# Nanobody recognition of a helical-repeat protein from grapevine

## The target and its site

The target is a pentatricopeptide repeat-containing protein from Vitis vinifera, ELI1, chloroplastic-like; the sequence shown may be one domain of it. Proteins of this family are built from repeated pairs of helices and typically bind RNA. Both the structures and the binding outcomes on this page are computed, not measured in a laboratory.

Target sequence: MYAKCGKIDDACLVFVKTSEKDVALWNAMILGLAYHGDGSDSLAVFSQMERTGVQPNDVTFIGVLSACNHSGLVEEGRVQFSSMADKHGLSPKLEHCACMLDLLGRVGHLKEAYELVQNMEGGRTLLELGDR

The site lies mostly on helices. Its middle is largely hydrophobic, with Cys12, Phe15, Val16, Trp26, Met29, Leu33 and Val45. Around it are charged and polar residues, including Asp9, Asp38, Asp41, Gln48 and Arg51, and a loop contributes Thr18, Ser19 and Lys21.

The binder is a nanobody, numbered sequentially along the chain.

Starting binder sequence: QVKLEESGGGLVQAGGSLRLSCAASGRTFDLFLMGWFRQTPGKERELVAAIFLVTSRTHYADSVKGRFTISRDNAKSTVYLQMNSLKPEDTAVYYCAASEGASDWDYWGPGTQVTVSS

Co-folded model of the target and the binder:
Amino acid sequence: MYAKCGKIDDACLVFVKTSEKDVALWNAMILGLAYHGDGSDSLAVFSQMERTGVQPNDVTFIGVLSACNHSGLVEEGRVQFSSMADKHGLSPKLEHCACMLDLLGRVGHLKEAYELVQNMEGGRTLLELGDR
Amino acid sequence: QVKLEESGGGLVQAGGSLRLSCAASGRTFDLFLMGWFRQTPGKERELVAAIFLVTSRTHYADSVKGRFTISRDNAKSTVYLQMNSLKPEDTAVYYCAASEGASDWDYWGPGTQVTVSS
């Protein structure tokens, strides 16, 4: 887990100083902003990452869904969770599903949380796209 | 694509202040980071200050911390460098630069001369 309030400042410093901006640098900013408590900034950074053509990965979406979770952004969380497979060819993993269940449970959408669990058990999207 | 144009340079006495402006035009929506570099003859350009346009977070070189402030105009793609307590060592050509975030700094202005007299 992250431990310090200064984690986002370190990520920003490395980003400014590093000539090749890989997915790990983008992920550090997205995760740091999510845990710093600014989900809007975290999602805006993710949007920029997509525009620059850097491919998101599993870790990117832990950050994105965590930002949605900490900010209570249920509809944005749904959109981003679906986009993992639909847009990015990523199979949601246990951590992603846990973020969505926590978000849905905290806002009282228990029927939707149940449906999410059922879709996971049915293996609809998660197992089939894991290799890509 | 993106054009950067600096203004506000000039001659100033030590201890004085200047404010540089950098206007970005063109396809500026893709810009993620803007900043200021400086260069003296025979030396490499050095980063002075940077601002992340999405988050407004800033970074400063140690040599200018507490004296220089980078800021932006939210209504325009314009970035400012307020330079206070200027020293002769700050004499340089100051360049505005911008990045879209995928690689190093993509766009550069032509530069503006700052000269600090003793």

In the starting model, binder Phe32 (CDR1) and Phe52 (CDR2) cover the hydrophobic middle. Asp30 (CDR1) forms a salt bridge with target Arg51, and Arg57 (CDR2) forms one with target Asp9. Each variant below is compared with the parent sequence, meaning the best design so far.

## The CDR3 tip and the CDR2 rim

The variant p.Ala102Gln leaves the modelled interface essentially unchanged, and the parent sequence stays. Position 102, in CDR3, rests against target Thr52 before and after. The longer, polar glutamine finds no additional partner, which probably explains the flat result.

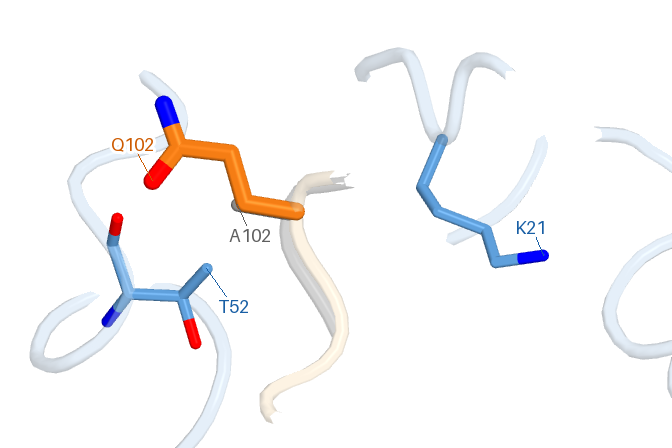
Close-up of p.Ala102Gln near target Lys21 and Thr52, with the old side chain in gray, the new one in orange and the target's residues in blue. Here and below, any dashes link polar atoms that lie close in one sampled model; the text counts only contacts that most of the models share.

With p.Thr55Ile, the modelled interface improves, and this variant becomes the parent sequence. Residue 55 sits in CDR2, where threonine touches only target Asp41. Isoleucine keeps that contact and adds Leu33. The likely reason is that a larger, greasier side chain suits a hydrophobic neighbour better.

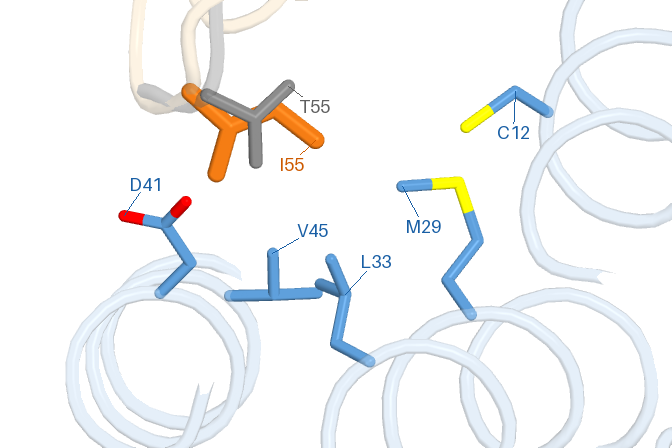
Close-up of p.Thr55Ile with target Cys12, Met29, Leu33, Asp41 and Val45.

The variant p.Trp105Tyr is a poorer predicted binder, so the parent sequence is kept. This CDR3 residue makes only marginal contact with target Val16, whether it is tryptophan or tyrosine, while binder His59 gains contact with Val16. The listed contacts do not account for the loss.

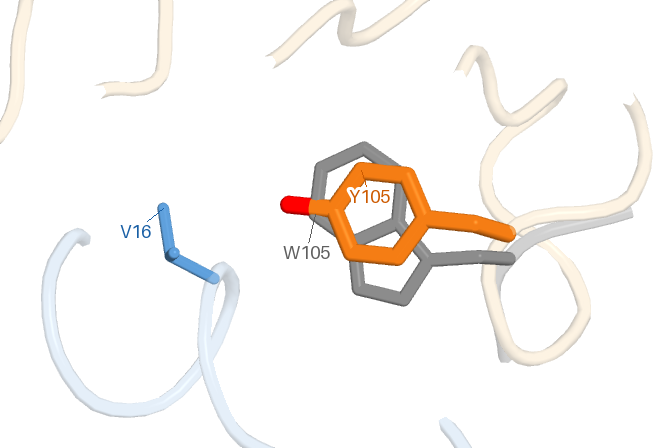
Close-up of p.Trp105Tyr beside target Val16.

## The CDR1 face and its charged edges

Combining p.Phe29Tyr, p.Phe32Tyr and p.Arg57Ser makes the modelled interface deteriorate, and the parent sequence is retained. In CDR1, Tyr29 gains a hydrogen bond to target Arg51, while Tyr32 gives up Met29 and Val45 for Lys21 and Thr52. In CDR2, Arg57 loses its salt bridges with target Asp9 and Asp38; Ser57 offers a hydrogen bond to the backbone of Cys12 instead. Losing that charge pairing may weigh most, but the three substitutions are not separated.

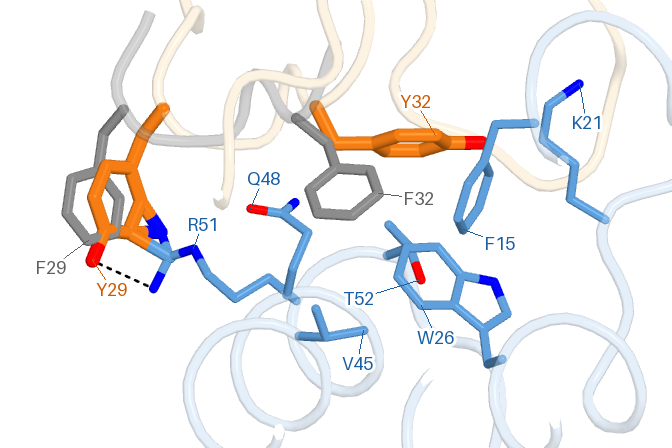
Close-up of p.Phe32Tyr and p.Phe29Tyr with target Phe15, Lys21, Trp26, Val45, Gln48, Arg51 and Thr52.

Substituting p.Asp104Ala has next to no effect on predicted binding, and the parent sequence carries on. Residue 104, in CDR3, meets target Ser19 through a hydrogen bond between the two backbones, and alanine preserves it. The aspartate side chain therefore seems to add little here.

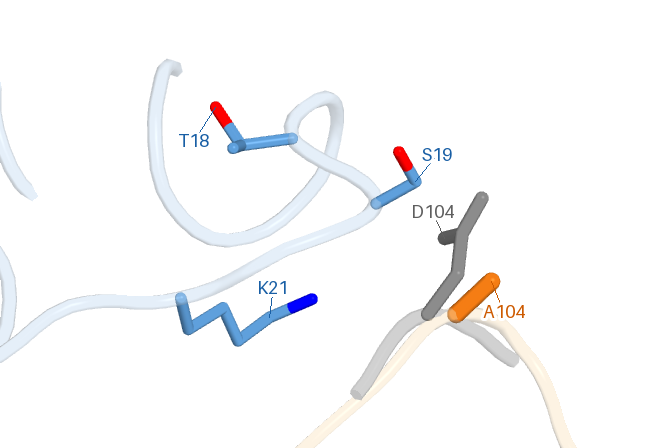
Close-up of p.Asp104Ala with target Thr18, Ser19 and Lys21.

The variant joining p.Phe29Tyr, p.Ile55Thr and p.Asp104Pro is a far poorer predicted binder, and the parent sequence stands. Thr55 loses target Leu33, Tyr29 has no lasting contact, and Pro104 still touches Ser19 but without the backbone hydrogen bond. Proline has no backbone NH to offer, which may contribute. Restoring threonine at 55 should cost something too, though the drop is larger than that single exchange suggests.

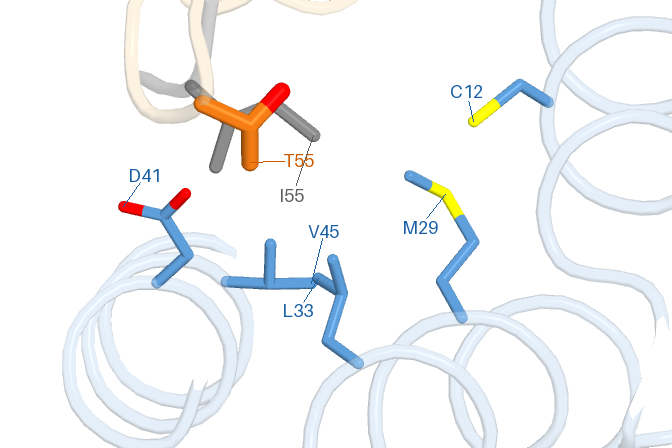
Close-up of p.Ile55Thr with target Cys12, Met29, Leu33, Asp41 and Val45.

## The hydrophobic middle

With p.Asp30Ser, p.Phe32Tyr and p.Phe52Pro together, the modelled interface deteriorates severely, and the parent sequence remains. The prediction no longer settles on a way of docking, so there are no new contacts to interpret. In the parent, Asp30 pairs with target Arg51, Phe32 covers Phe15, Trp26 and Met29 among others, and Phe52 reaches Cys12, Phe15, Val16 and Met29. Removing a charge and an aromatic side chain at once plausibly undermines this region, but no single substitution can be blamed.

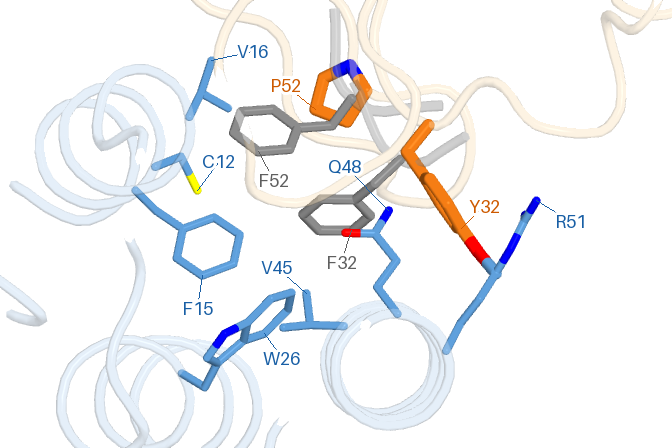
Close-up of p.Phe32Tyr and p.Phe52Pro with target Cys12, Phe15, Val16, Trp26, Val45, Gln48 and Arg51.

The variant p.Asp30Asn, p.Phe52Val, p.Ala102Ile is a much poorer predicted binder, and the parent sequence is unchanged. Asn30 retains the backbone hydrogen bond to target Gln48 but loses the salt bridge with Arg51, as expected for a neutral side chain. Val52 reaches only Met29. In CDR3, Ile102 still touches Thr52 and gains a backbone hydrogen bond to Lys21, while the one from binder Glu100 to Gln48 disappears. How the loss divides among the three is unknown.

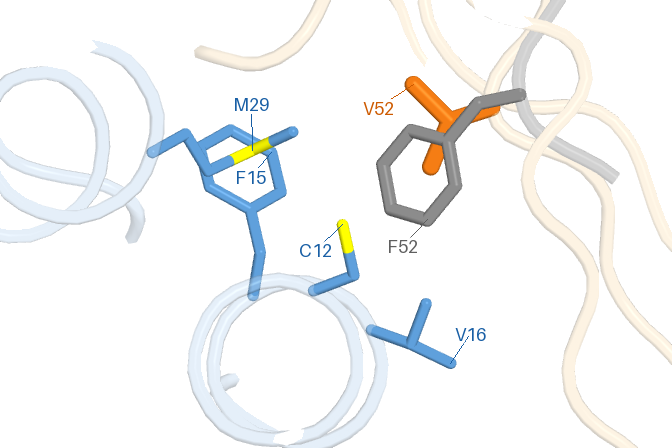
Close-up of p.Phe52Val with target Cys12, Phe15, Val16 and Met29.

On its own, p.Asp104Trp makes hardly any difference to the modelled interface, and the parent sequence holds. Tryptophan spreads over target Lys17, Thr18 and Ser19, where aspartate touches only Ser19, but the backbone hydrogen bond to Ser19 is lost. The wider contact and the missing bond may offset each other.

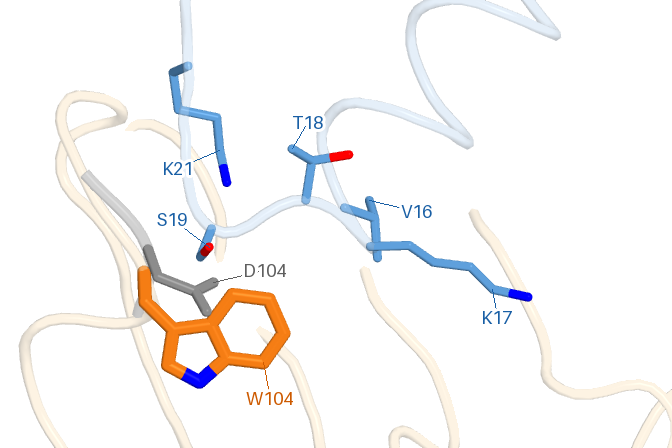
Close-up of p.Asp104Trp with target Val16, Lys17, Thr18, Ser19 and Lys21.

The combination p.Phe29Ser, p.Leu33Ser and p.Phe52Leu is a far poorer predicted binder, leaving the parent sequence in place. No reliable docked arrangement emerges. In the parent, Leu33 in CDR1 lies against target Val16, close to the ground covered by Phe52, while Phe29 only grazes Arg51. A small polar serine at 33 is a poor match for valine and may contribute, though the bundle hides each share.

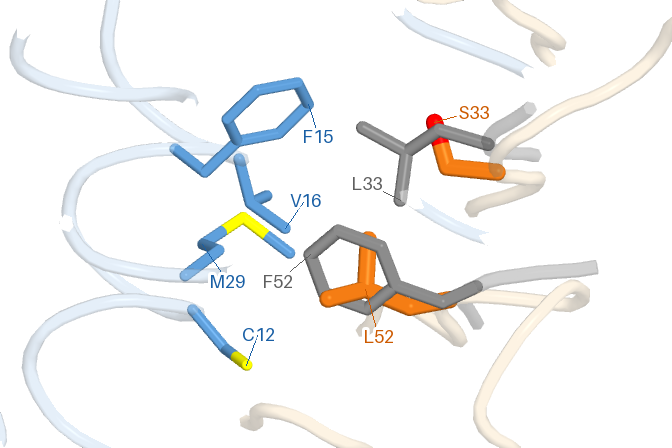
Close-up of p.Phe52Leu and p.Leu33Ser with target Cys12, Phe15, Val16 and Met29.

## The loops around the middle

Together, p.Val54Leu, p.Gly101Tyr and p.Asp104Thr cause a severe deterioration of the modelled interface, and the parent sequence stays. The predicted pose is again unreliable. In the parent, Val54 (CDR2) touches target Ala44, and Gly101 (CDR3) lies lightly against Phe15, Lys21, Trp26 and Thr52. A bulky tyrosine may not fit at 101, but the combination cannot confirm it.

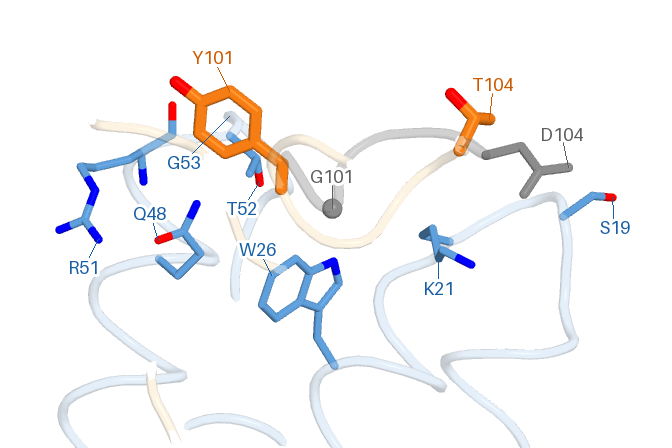
Close-up of p.Gly101Tyr and p.Asp104Thr, laid onto the parent's pose, with target Ser19, Lys21, Trp26, Gln48, Arg51, Thr52 and Gly53.

The variant p.Leu31Ile, p.Leu33Arg, p.Ser103Ile is a far poorer predicted binder, and the parent sequence is not replaced. The model gives no dependable pose. Leu31 and Ser103 make only light contacts in the parent, with target Gln48 and with Ser19 and Lys21 respectively, whereas Leu33 rests on Val16. Placing a charged arginine against that hydrophobic residue is a plausible cause, not an isolated one.

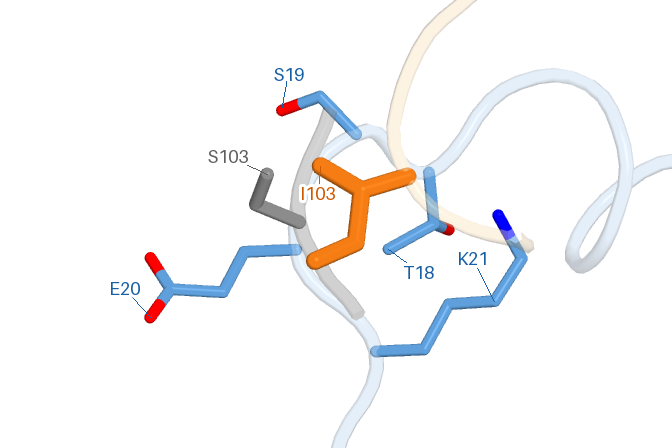
Close-up of p.Ser103Ile with target Thr18, Ser19, Glu20 and Lys21.

When p.Ala50Ile, p.Asp104Trp and p.Trp105Tyr are combined, the modelled interface improves, and this variant becomes the parent sequence. Ile50, in CDR2, still lies on target Val16. Trp104 covers Lys17, Thr18 and Ser19 and this time keeps the backbone hydrogen bond to Ser19. Tyr105 now makes a side-chain hydrogen bond to the backbone of Val16, which its hydroxyl group makes possible. Trp104 alone is neutral and Tyr105 alone is unfavourable, so the gain may depend on the combination or on Ile50, which is not tested singly.

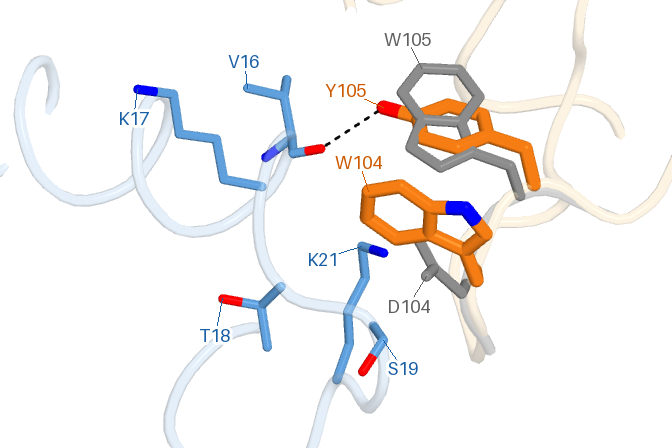
Close-up of p.Asp104Trp and p.Trp105Tyr with target Val16, Lys17, Thr18, Ser19 and Lys21.

## CDR2 and CDR3 against the first helix

The single substitution p.His59Asp produces a much poorer predicted binder, and the parent sequence is kept. His59, in CDR2, packs against target Leu13 and Val16; Asp59 only skims Leu13 and Asp9. A negative charge close to Asp9 and a hydrophobic leucine is probably unwelcome. Contacts made by binder Phe29, Phe52 and Ser103 weaken as well.

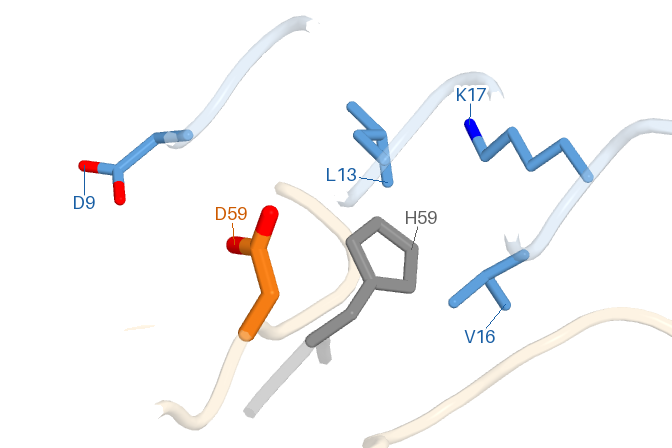
Close-up of p.His59Asp with target Asp9, Leu13, Val16 and Lys17.

For p.Ser103Thr, predicted binding is practically level with that of the parent sequence, which stays. This CDR3 position holds target Lys21 through a backbone hydrogen bond, and threonine maintains it. That the bond comes from the backbone probably explains the tolerance, even though binder Ile55 loses its contact with Leu33.

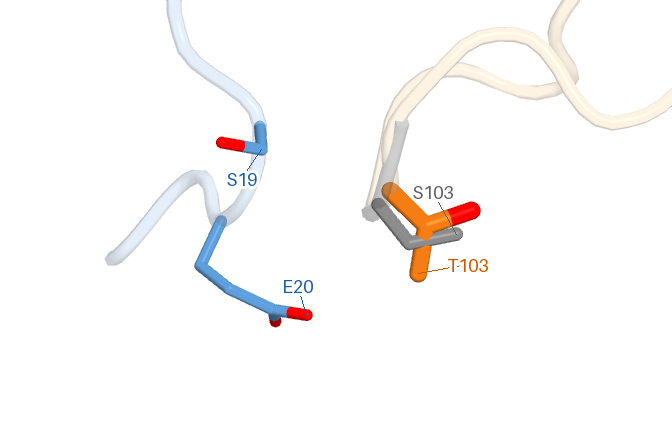
Close-up of p.Ser103Thr with target Ser19 and Glu20.

The variant p.Leu33Asn, p.Phe52Arg, p.Gly101Ile is a far poorer predicted binder, and the parent sequence persists. No trustworthy pose results. In this parent, Leu33 packs on target Phe15, and Phe52 on Cys12, Phe15, Val16 and Met29. Polar asparagine and charged arginine are likely mismatches for such surroundings, although the effect of Ile101 cannot be separated.

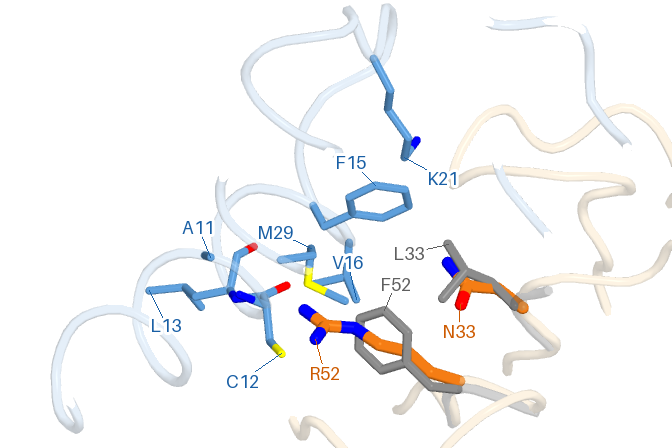
Close-up of p.Phe52Arg and p.Leu33Asn, laid onto the parent's pose, with target Ala11, Cys12, Leu13, Phe15, Val16, Lys21 and Met29.

With p.Phe29Ser, p.Phe52Ile and p.Ser103Gly, the modelled interface improves, and the variant becomes the parent sequence. Ser29 gives up the contact with target Arg51. Ile52 keeps Cys12 and Val16 but releases Phe15 and Met29, while binder Phe32 regains Met29 and Leu33 regains Val16. Gly103 preserves the backbone hydrogen bond to Lys21. Isoleucine remains hydrophobic, which suits the site, but the gain belongs to the set as a whole.

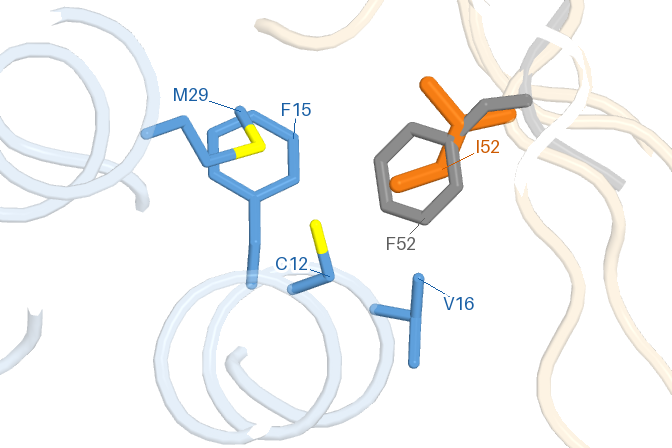
Close-up of p.Phe52Ile with target Cys12, Phe15, Val16 and Met29.

## The best design and what the target wants

This last variant is the best design overall, a far better predicted binder than the starting sequence, with a confidently modelled interface.

Final binder sequence: QVKLEESGGGLVQAGGSLRLSCAASGRTSDLFLMGWFRQTPGKERELVAIIILVISRTHYADSVKGRFTISRDNAKSTVYLQMNSLKPEDTAVYYCAASEGAGWYDYWGPGTQVTVSS

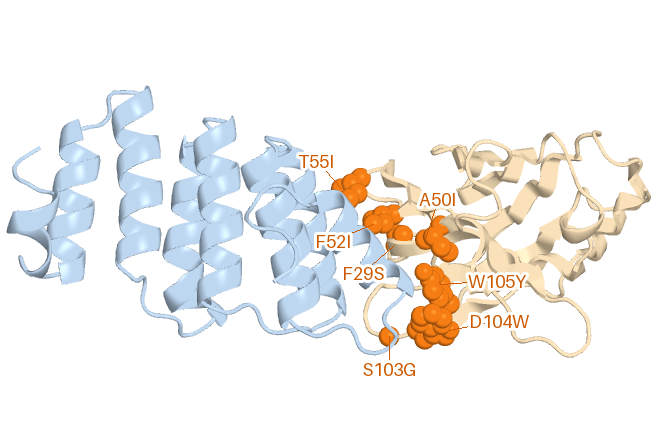
The whole final complex, with the target in pale blue, the binder in pale orange and the side chains that differ from the start as orange spheres.

The predictions favor a hydrophobic centre framed by matched charges. Phe32, Leu33, Ile50 and Ile52 carry the middle, over target Phe15, Val16 and their neighbours. At 33, serine, arginine and asparagine occur only in variants that fare far worse. At 52, so do proline, valine, leucine and arginine, so being hydrophobic may not be sufficient there. These substitutions always come in company, so the evidence is suggestive. Isoleucine at 55 has firmer support, because that gain is isolated.

At the edges, Asp30 suits target Arg51, and Arg57 suits Asp9 and Asp38; replacements at either position appear only in losing combinations. His59 is best kept from becoming aspartate, a clear loss on its own.

In CDR3, backbone hydrogen bonds to Ser19 and Lys21 matter more visibly than particular side chains. Position 104 accepts aspartate, alanine or tryptophan, and position 103 accepts serine or threonine, with glycine present in the best design. Proline at 104 and bulky residues at 101 are best avoided, though neither is tested alone. Tyrosine at 105 is favored only alongside Trp104 and Ile50, a reminder that a substitution's predicted value depends on its surroundings.